# Mutating a minibinder against a sulfurtransferase

The target was a sulfurtransferase from a Magnetococcales bacterium.

Target sequence: MNAVTAQELKSLINQSGVVLLDVREDEEVQKRPFEGVNLIHIPMQQVPANLKLLEDYKQIVVACVVGGRSAHVCEFLNTQGFDNVSNLIGGITAWEEQ

Starting binder sequence: MSARARRVAEEVAAEVERLARGDLRMQLHAILGPFLESGDPELSRRSYERLDPAIRRSFSPEEQRLARRIVDEGVRRMREAQQ

Predicted structure:
């Protein structure tokens, strides 16, 4: 499974076609939003029903709080034919530390 | 989040991978994740309170037995790790 660090994401996130997929629950996002990134927010349980929203990106970086849920979303997306997904190592927790 | 708590979260996720398949697997990660990954006491408590309703809403009666087992064990282990 592909993975990126918070530092790598900082270099990638403003490139054309790169998006952060935040799979946290609404309350988590409201309390600790990602700031300054190209973001799509789809709570993890809603991802299977919303795959069309994820088409046509060059790279999708998936994130949650520490990288656990997002790793499983990456695995699911791989089974659905997405080969351009990466897990954000350490999630928003690591992102906030930089 | 402590190293013990993070390790328990990883172990519970591995149990979900071992015991569950397909959509059940994804839904269990989604239901347990907020509780397991919380670093905030208030969010942890609210996430815990939502576990039972989420199981009932998300799963068939047959699936609920397995989901209940996994969730109850995960909750027990996480509480021990947070002591």
């Amino acid at each position: 499974m592909n993975a990126v660090t918070a530092q790598e994401l900082k270099s990638l996130i403003n490139q054309s076609g790169v998006v952060l997929l935040d799979v946290r629950e609404d309350e988590e996002v409201q309390k600790r939003p990602f700031e300054g990134v190209n973001l799509i927010h789809i709570p993890m349980q809603q991802v299977p029903a919303n795959l069309k929203l994820l088409e046509d990106y060059k790279q999708i970086v998936v994130a949650c709080v520490v990288g656990g849920r997002s790793a499983h979303v990456c695995e699911f997306l791989n089974t659905q034919g997405f080969d351009n997904v990466s897990n954000l190592i350490g999630g928003i927790t690591a992102w906030e530390e930089q | 989040m402590s190293a013990r708590a993070r390790r328990v979260a990883e172990e519970v996720a591995a149990e979900v991978e071992r015991l569950a398949r397909g959509d059940l697997r994804m839904q269990l990660h989604a239901i347990l994740g907020p509780f397991l990954e919380s670093g905030d006491p208030e969010l942890s408590r609210r996430s815990y309170e939502r576990l039972d309703p989420a199981i009932r809403r998300s799963f068939s009666p047959e699936e609920q037995r397995l989901a209940r087992r996994i969730v109850d064990e995960g909750v027990r282990r996480m509480r021990e790790a947070q002591q």

All structures and binding changes described here were predicted by computation, and none was confirmed by measurement.

## 1. P34Y

P34, in the binder's second helix, rested against target residues E28 and R69. Replacing it with tyrosine was predicted to weaken binding greatly. The design could not be placed reliably on the target, so its contacts were unknown. A large aromatic ring probably did not fit where the compact proline had sat. The starting binder remained the parent sequence.

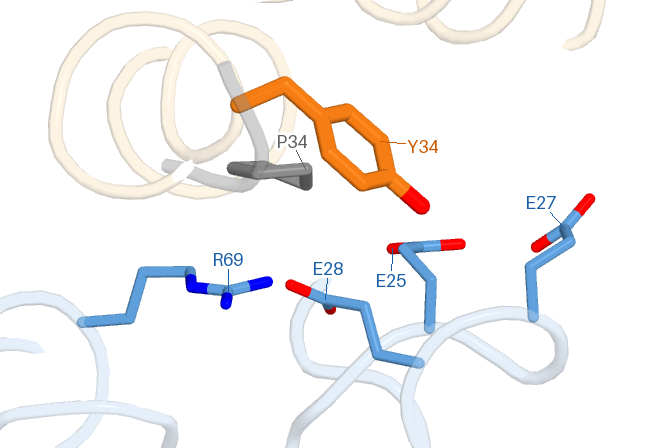
P34Y near target E25, E27, E28 and R69, with the old side chain in gray, the new one in orange and target residues in blue. Only one of the repeated predictions is pictured each time, with dashes for its possible hydrogen bonds; only those that persist from model to model count as bonds in the text.

## 2. A30L

Leucine replaced A30, a helix 2 residue that touched the target's M44 and Q45. The mutation was computed to be strongly unfavorable and was dropped. No dependable bound structure emerged. Although leucine often pairs well with methionine, the helix may have lain too close to the target here to admit much more than a methyl group.

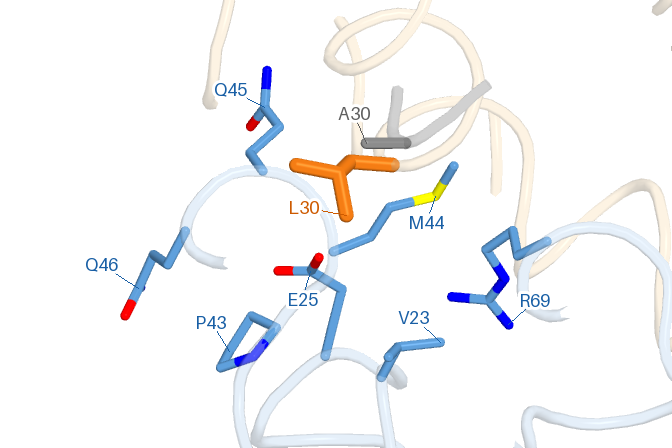
A30L laid onto the parent's pose, with target residues including E25, M44, Q45 and R69.

## 3. G33R

G33 in helix 2, which only grazed target R69, became arginine. Binding was predicted to weaken sharply, and glycine stayed. The model gave no trustworthy arrangement of the two proteins. Arginine plausibly crowded a tight space while bringing a positive charge close to that of R69.

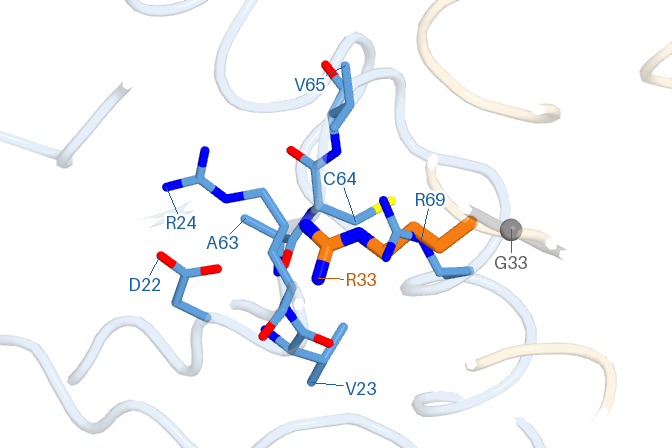
G33R laid onto the parent's pose, with target residues including R24, C64, V65 and R69.

## 4. A9F

A9, in helix 1, had no lasting contact with the target and was changed to phenylalanine. This was predicted to strengthen binding, and the design became the parent sequence.

F9 made no lasting contact either, but the interface shifted elsewhere. Binder M26 reached target P48, and binder E37 gained hydrogen bonds to the backbone of target V65 and G68. Meanwhile, the binder's E17 lost its hydrogen bond to target H72, its H29 left target M44, and its D40 lost a salt bridge to target K31. The benefit may have come indirectly, through how the helices sat on the target.

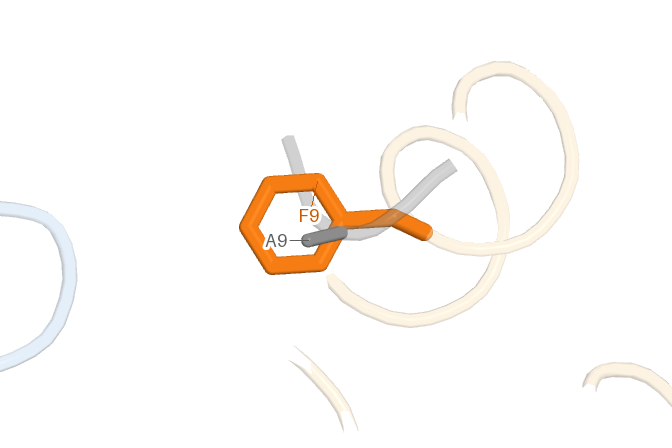
A9F, with no target residue close enough to be drawn.

## 5. A30G

Glycine removed the methyl group of binder A30, which lay against target M44 and Q45. The mutation was computed to be roughly neutral and was not kept. G30 only brushed target E25, M44, Q45 and R69. Set beside the leucine result, this suggested that staying small mattered more here than the methyl group's contacts.

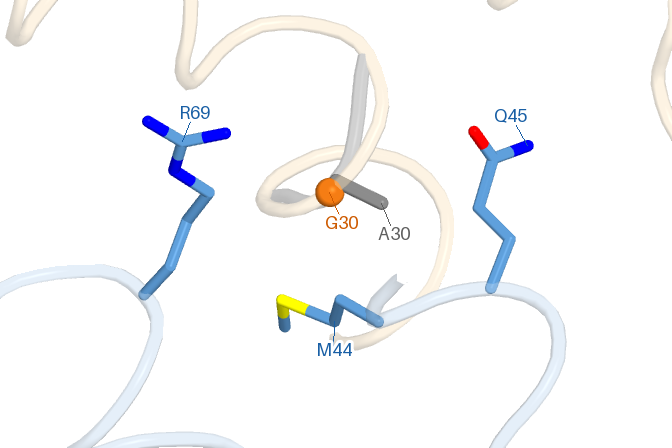
A30G beside target M44, Q45 and R69.

## 6. L43I

L43 in helix 3 lay along the target's E25, E27 and E28 and was exchanged for isoleucine. Predicted binding hardly changed, so the parent sequence stood. I43 kept target E27 and E28 but touched K31 in place of E25. This charged surface apparently accepted either branching pattern in a side chain of the same size.

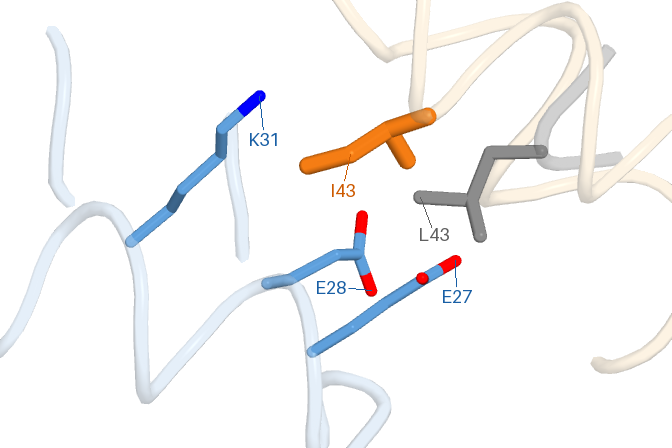
L43I with target E27, E28 and K31, the old binder laid onto the new pose.

## 7. E17M

Methionine replaced E17 of helix 1, whose negative charge sat near that of target E75. The mutation was predicted to weaken binding and was discarded. M17 found no stable partner on the target. Removing a repulsion might have been expected to help, and the contacts did not explain the loss.

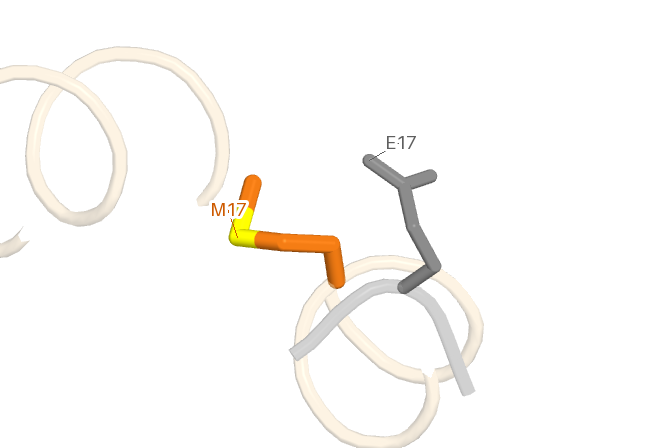
E17M, the old binder laid onto the new pose, with no target residue near enough to be drawn.

## 8. S47L

S47 in helix 3, which formed a backbone hydrogen bond with target Q45, was mutated to leucine. The change was computed to be unfavorable, and serine was retained. L47 lacked that bond and leaned on target E25. Binder R50 lost its salt bridges to target E25 and E27, although binder Q27 gained a hydrogen bond to target Q45. The larger, nonpolar side chain probably disrupted polar interactions worth more than those it brought.

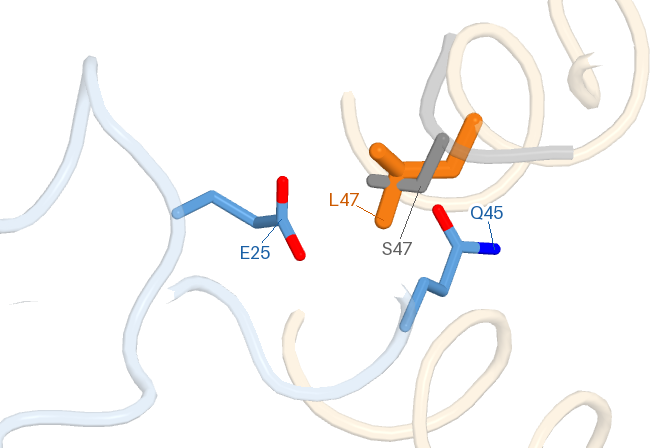
S47L with target E25 and Q45.

## 9. H29T

H29 in helix 2 both touched and hydrogen-bonded to target H72. Threonine in its place left predicted binding about the same and was not adopted. T29 contacted target M44, R69 and H72 without the hydrogen bond, and binder R46 lost its salt bridge to target E27. Broader packing may have offset the missing polar interactions.

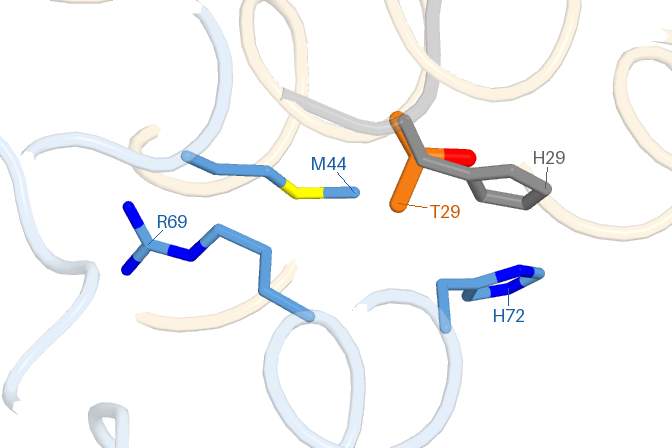
H29T among target M44, R69 and H72.

## 10. R25K

R25 in helix 2, which formed a salt bridge with target E75, became lysine. The computed effect was negligible, and the parent sequence kept arginine. Although still positive, K25 held no persistent contact with the target, which suggested that the bridge was dispensable in this design.

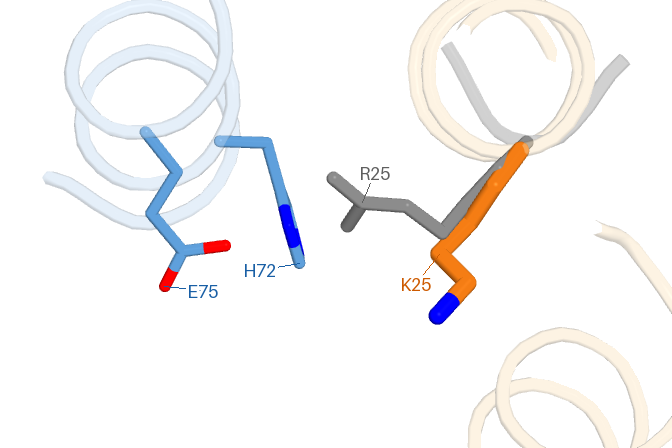
R25K near target H72 and E75.

## 11. M26Y

Tyrosine replaced M26, a helix 2 residue seated on the hydrophobic patch formed by target M44, P48 and F76. This was predicted to strengthen binding greatly, and Y26 joined F9 in the parent sequence.

Y26 preserved those contacts, reached target V73 and hydrogen-bonded to the backbone of target M44. Further hydrogen bonds appeared from binder E37 to the backbone of target V66 and from binder S47 to target Q45. Tyrosine likely suited the site because its ring covered nonpolar surface while its hydroxyl satisfied a polar backbone group.

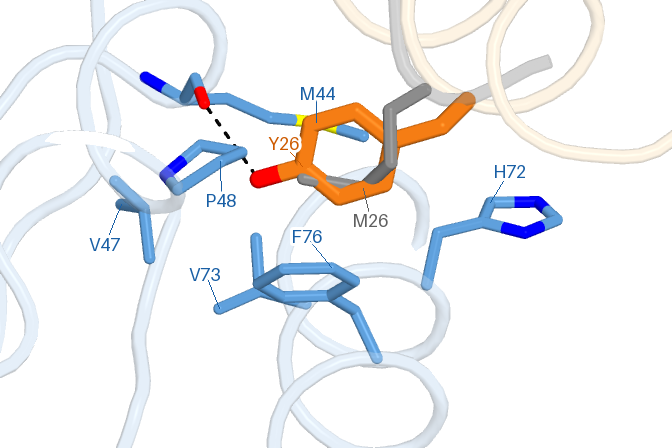
M26Y with target M44, V47, P48, H72, V73 and F76.

## 12. D52F

D52, in a binder loop, made only glancing contact with target Q45. Its mutation to phenylalanine was computed to be highly unfavorable and was left behind. F52 did not settle against the target. Binder L51 now met target Q45, while binder S47 lost its hydrogen bonding to that residue and binder L43 parted from target E25. Altering the loop may have unseated the adjoining helix 3.

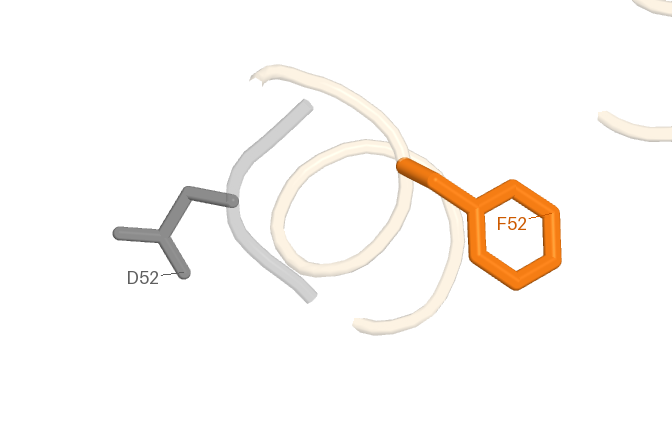
D52F, the old binder laid onto the new pose, with no target residue close enough to be drawn.

## 13. Y26L

Binder Y26, which contacted target M44, P48, V73 and F76 and bonded to the M44 backbone, was changed to leucine. Binding was predicted to weaken substantially, so tyrosine stayed.

L26 touched the same residues but could not make the side-chain hydrogen bond. The bonds that binder E37 and S47 had gained alongside tyrosine also vanished, while binder S38 gained one to target E28. Together with the methionine comparison, this implied that hydrophobic contact alone could not match tyrosine, though neither comparison separated the ring's contribution from the hydroxyl's.

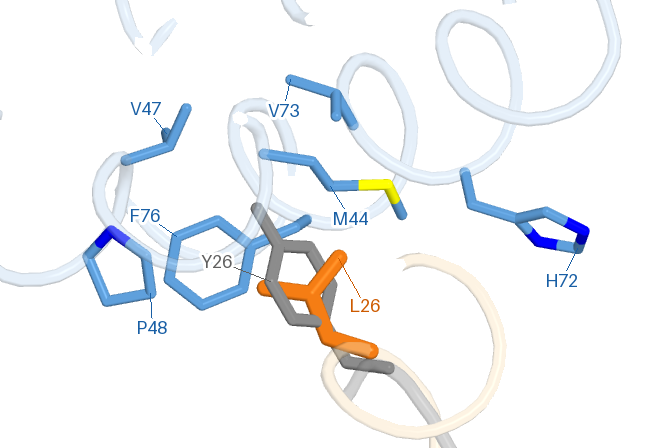
Y26L with target M44, V47, P48, H72, V73 and F76.

## 14. R25A

Binder R25, still paired with target E75, was shortened to alanine. The mutation was computed to be very unfavorable and was not carried forward. A25 had no regular target contact, and binder E37 lost both its hydrogen bond to the target V66 backbone and its contact with target G68. Since lysine had given up the salt bridge at no evident cost, the disturbance around E37 may have mattered more than the bridge in this parent sequence.

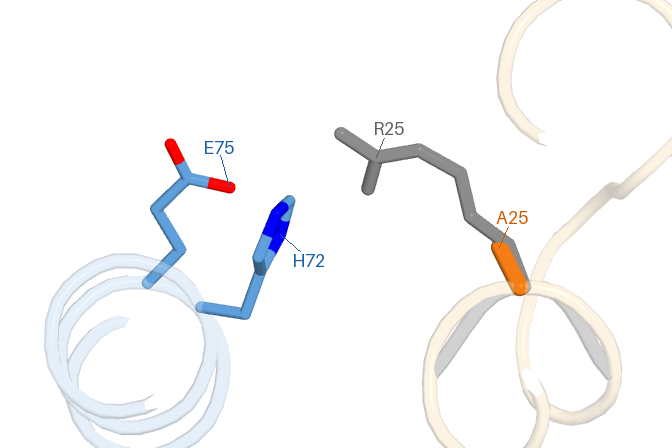
R25A near target H72 and E75.

## 15. F9R

F9 in helix 1, which still lacked a consistent target contact, was replaced with arginine. The change was computed to be favorable, giving a new parent sequence with R9 and Y26. R9 did not engage the target consistently either, and binder E37 lost its hydrogen bond to the backbone of target G68. These contacts offered no explanation for the gain.

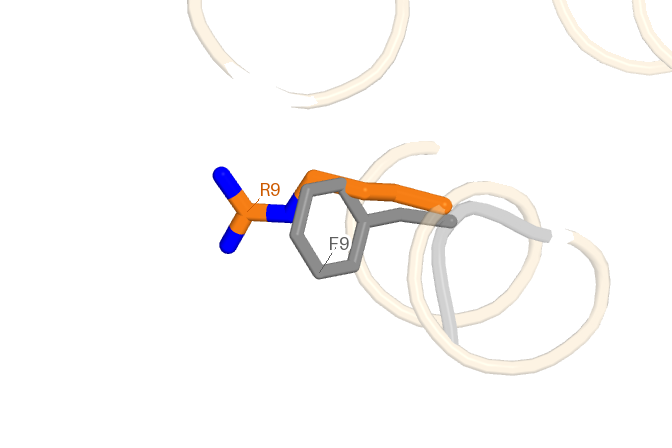
F9R, with no target residue near enough to be drawn.

## 16. P34Q

Glutamine took the place of binder P34, which by now rested only on target R69. It was predicted to weaken binding, and proline was kept.

Q34 touched target E25, E27 and E28 and hydrogen-bonded to E27. Binder R9 reached target V66, and binder E17 met target H72 while nearing the like-charged E75. However, binder E37 lost contact with target C64 and its bond to the V66 backbone, and binder L43 left target E25. As with tyrosine, a larger residue seemed to interfere with the binder's seating, here despite adding contacts of its own.

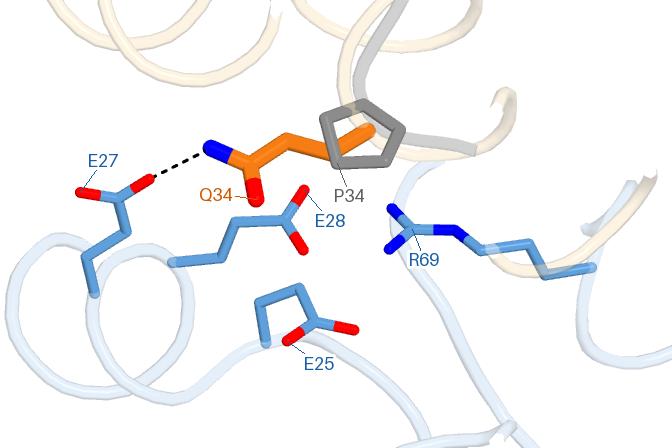
P34Q with target E25, E27, E28 and R69.

## 17. R25A

Alanine again replaced binder R25, the salt-bridge partner of target E75, now in the parent sequence carrying R9. Predicted binding was essentially unchanged, and arginine remained. A25 again lacked a stable contact, and binder Q27 came away from target Q45, but binder E37 kept its interactions. The two R25A designs differed only at position 9, so the mutation's cost appeared to depend on the surrounding sequence.

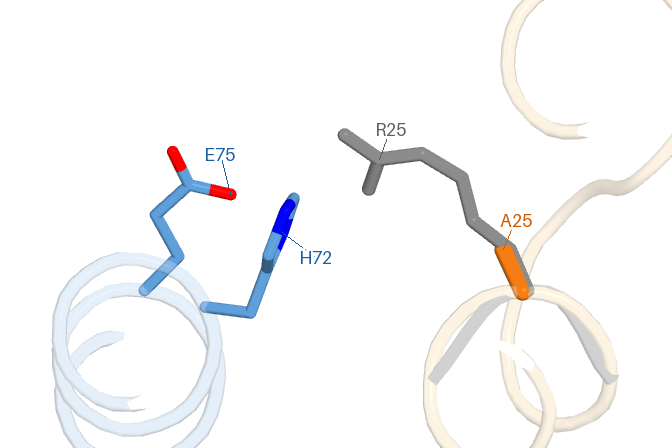
R25A beside target H72 and E75.

## 18. A30D

Binder A30, lying against target M44 and Q45, was mutated to aspartate. This was predicted to weaken binding severely, and alanine was retained. No reliable complex was obtained. Aspartate probably added bulk and a poorly solvated charge to a space that had accommodated only alanine and glycine.

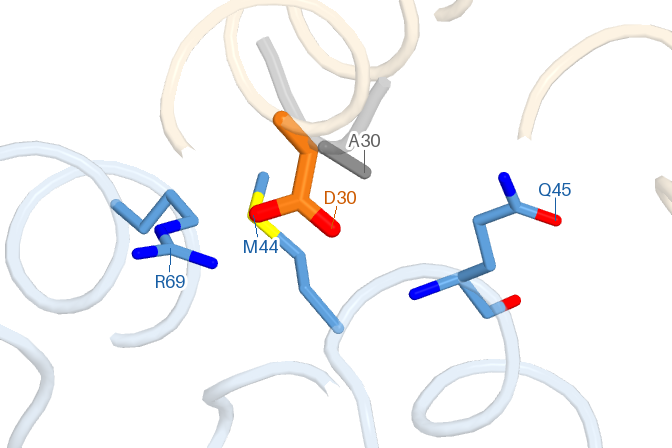
A30D laid onto the parent's pose, with target M44, Q45 and R69.

## What the predictions favored

The best sequence was design 15, which differed from the start by A9R and M26Y. It was predicted to bind far more strongly than the starting binder, and its interface was modelled with confidence.

Final binder sequence: MSARARRVREEVAAEVERLARGDLRYQLHAILGPFLESGDPELSRRSYERLDPAIRRSFSPEEQRLARRIVDEGVRRMREAQQ

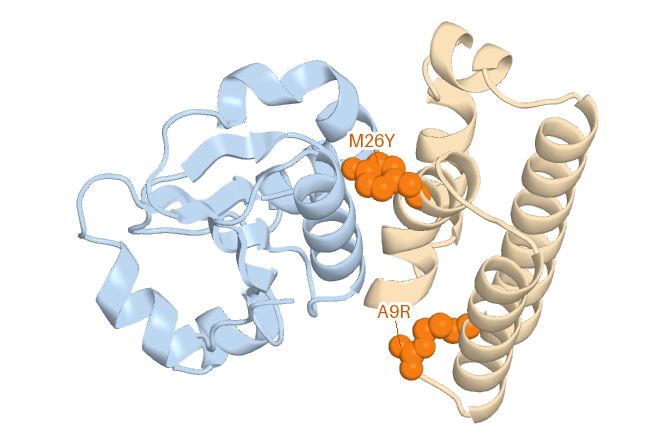
The whole final complex, with the target in pale blue, the binder in pale orange and the side chains that differ from the start as orange spheres.

The predictions favored an interface built around helix 2. Tyrosine was the preferred residue at binder position 26, where it covered target M44, P48, V73 and F76 and bonded to the M44 backbone. Binder E37 formed a salt bridge with target R69 and hydrogen bonds to the backbone of target V65, V66 and R69, although its importance was never tested by mutation. Between these anchors, compact residues were favored: alanine or glycine at 30, glycine at 33 and proline at 34. Position 29 accepted histidine or threonine against target H72.

On helix 3, the binder's R46 and R50 supplied positive charge to the acidic patch of target E25 and E27. A small polar serine at 47 suited target Q45, and either leucine or isoleucine served at 43. Outside the direct contacts, position 9 favored arginine over phenylalanine, and phenylalanine over alanine, for reasons that remained unclear.

The predictions argued against bulk or charge at binder positions 30 and 33, larger residues at 34, and hydrophobic replacements for the binder's E17, S47 and D52. Keeping arginine at 25 was the cautious choice, since alanine there was computed to be harmless in one parent sequence and very costly in another.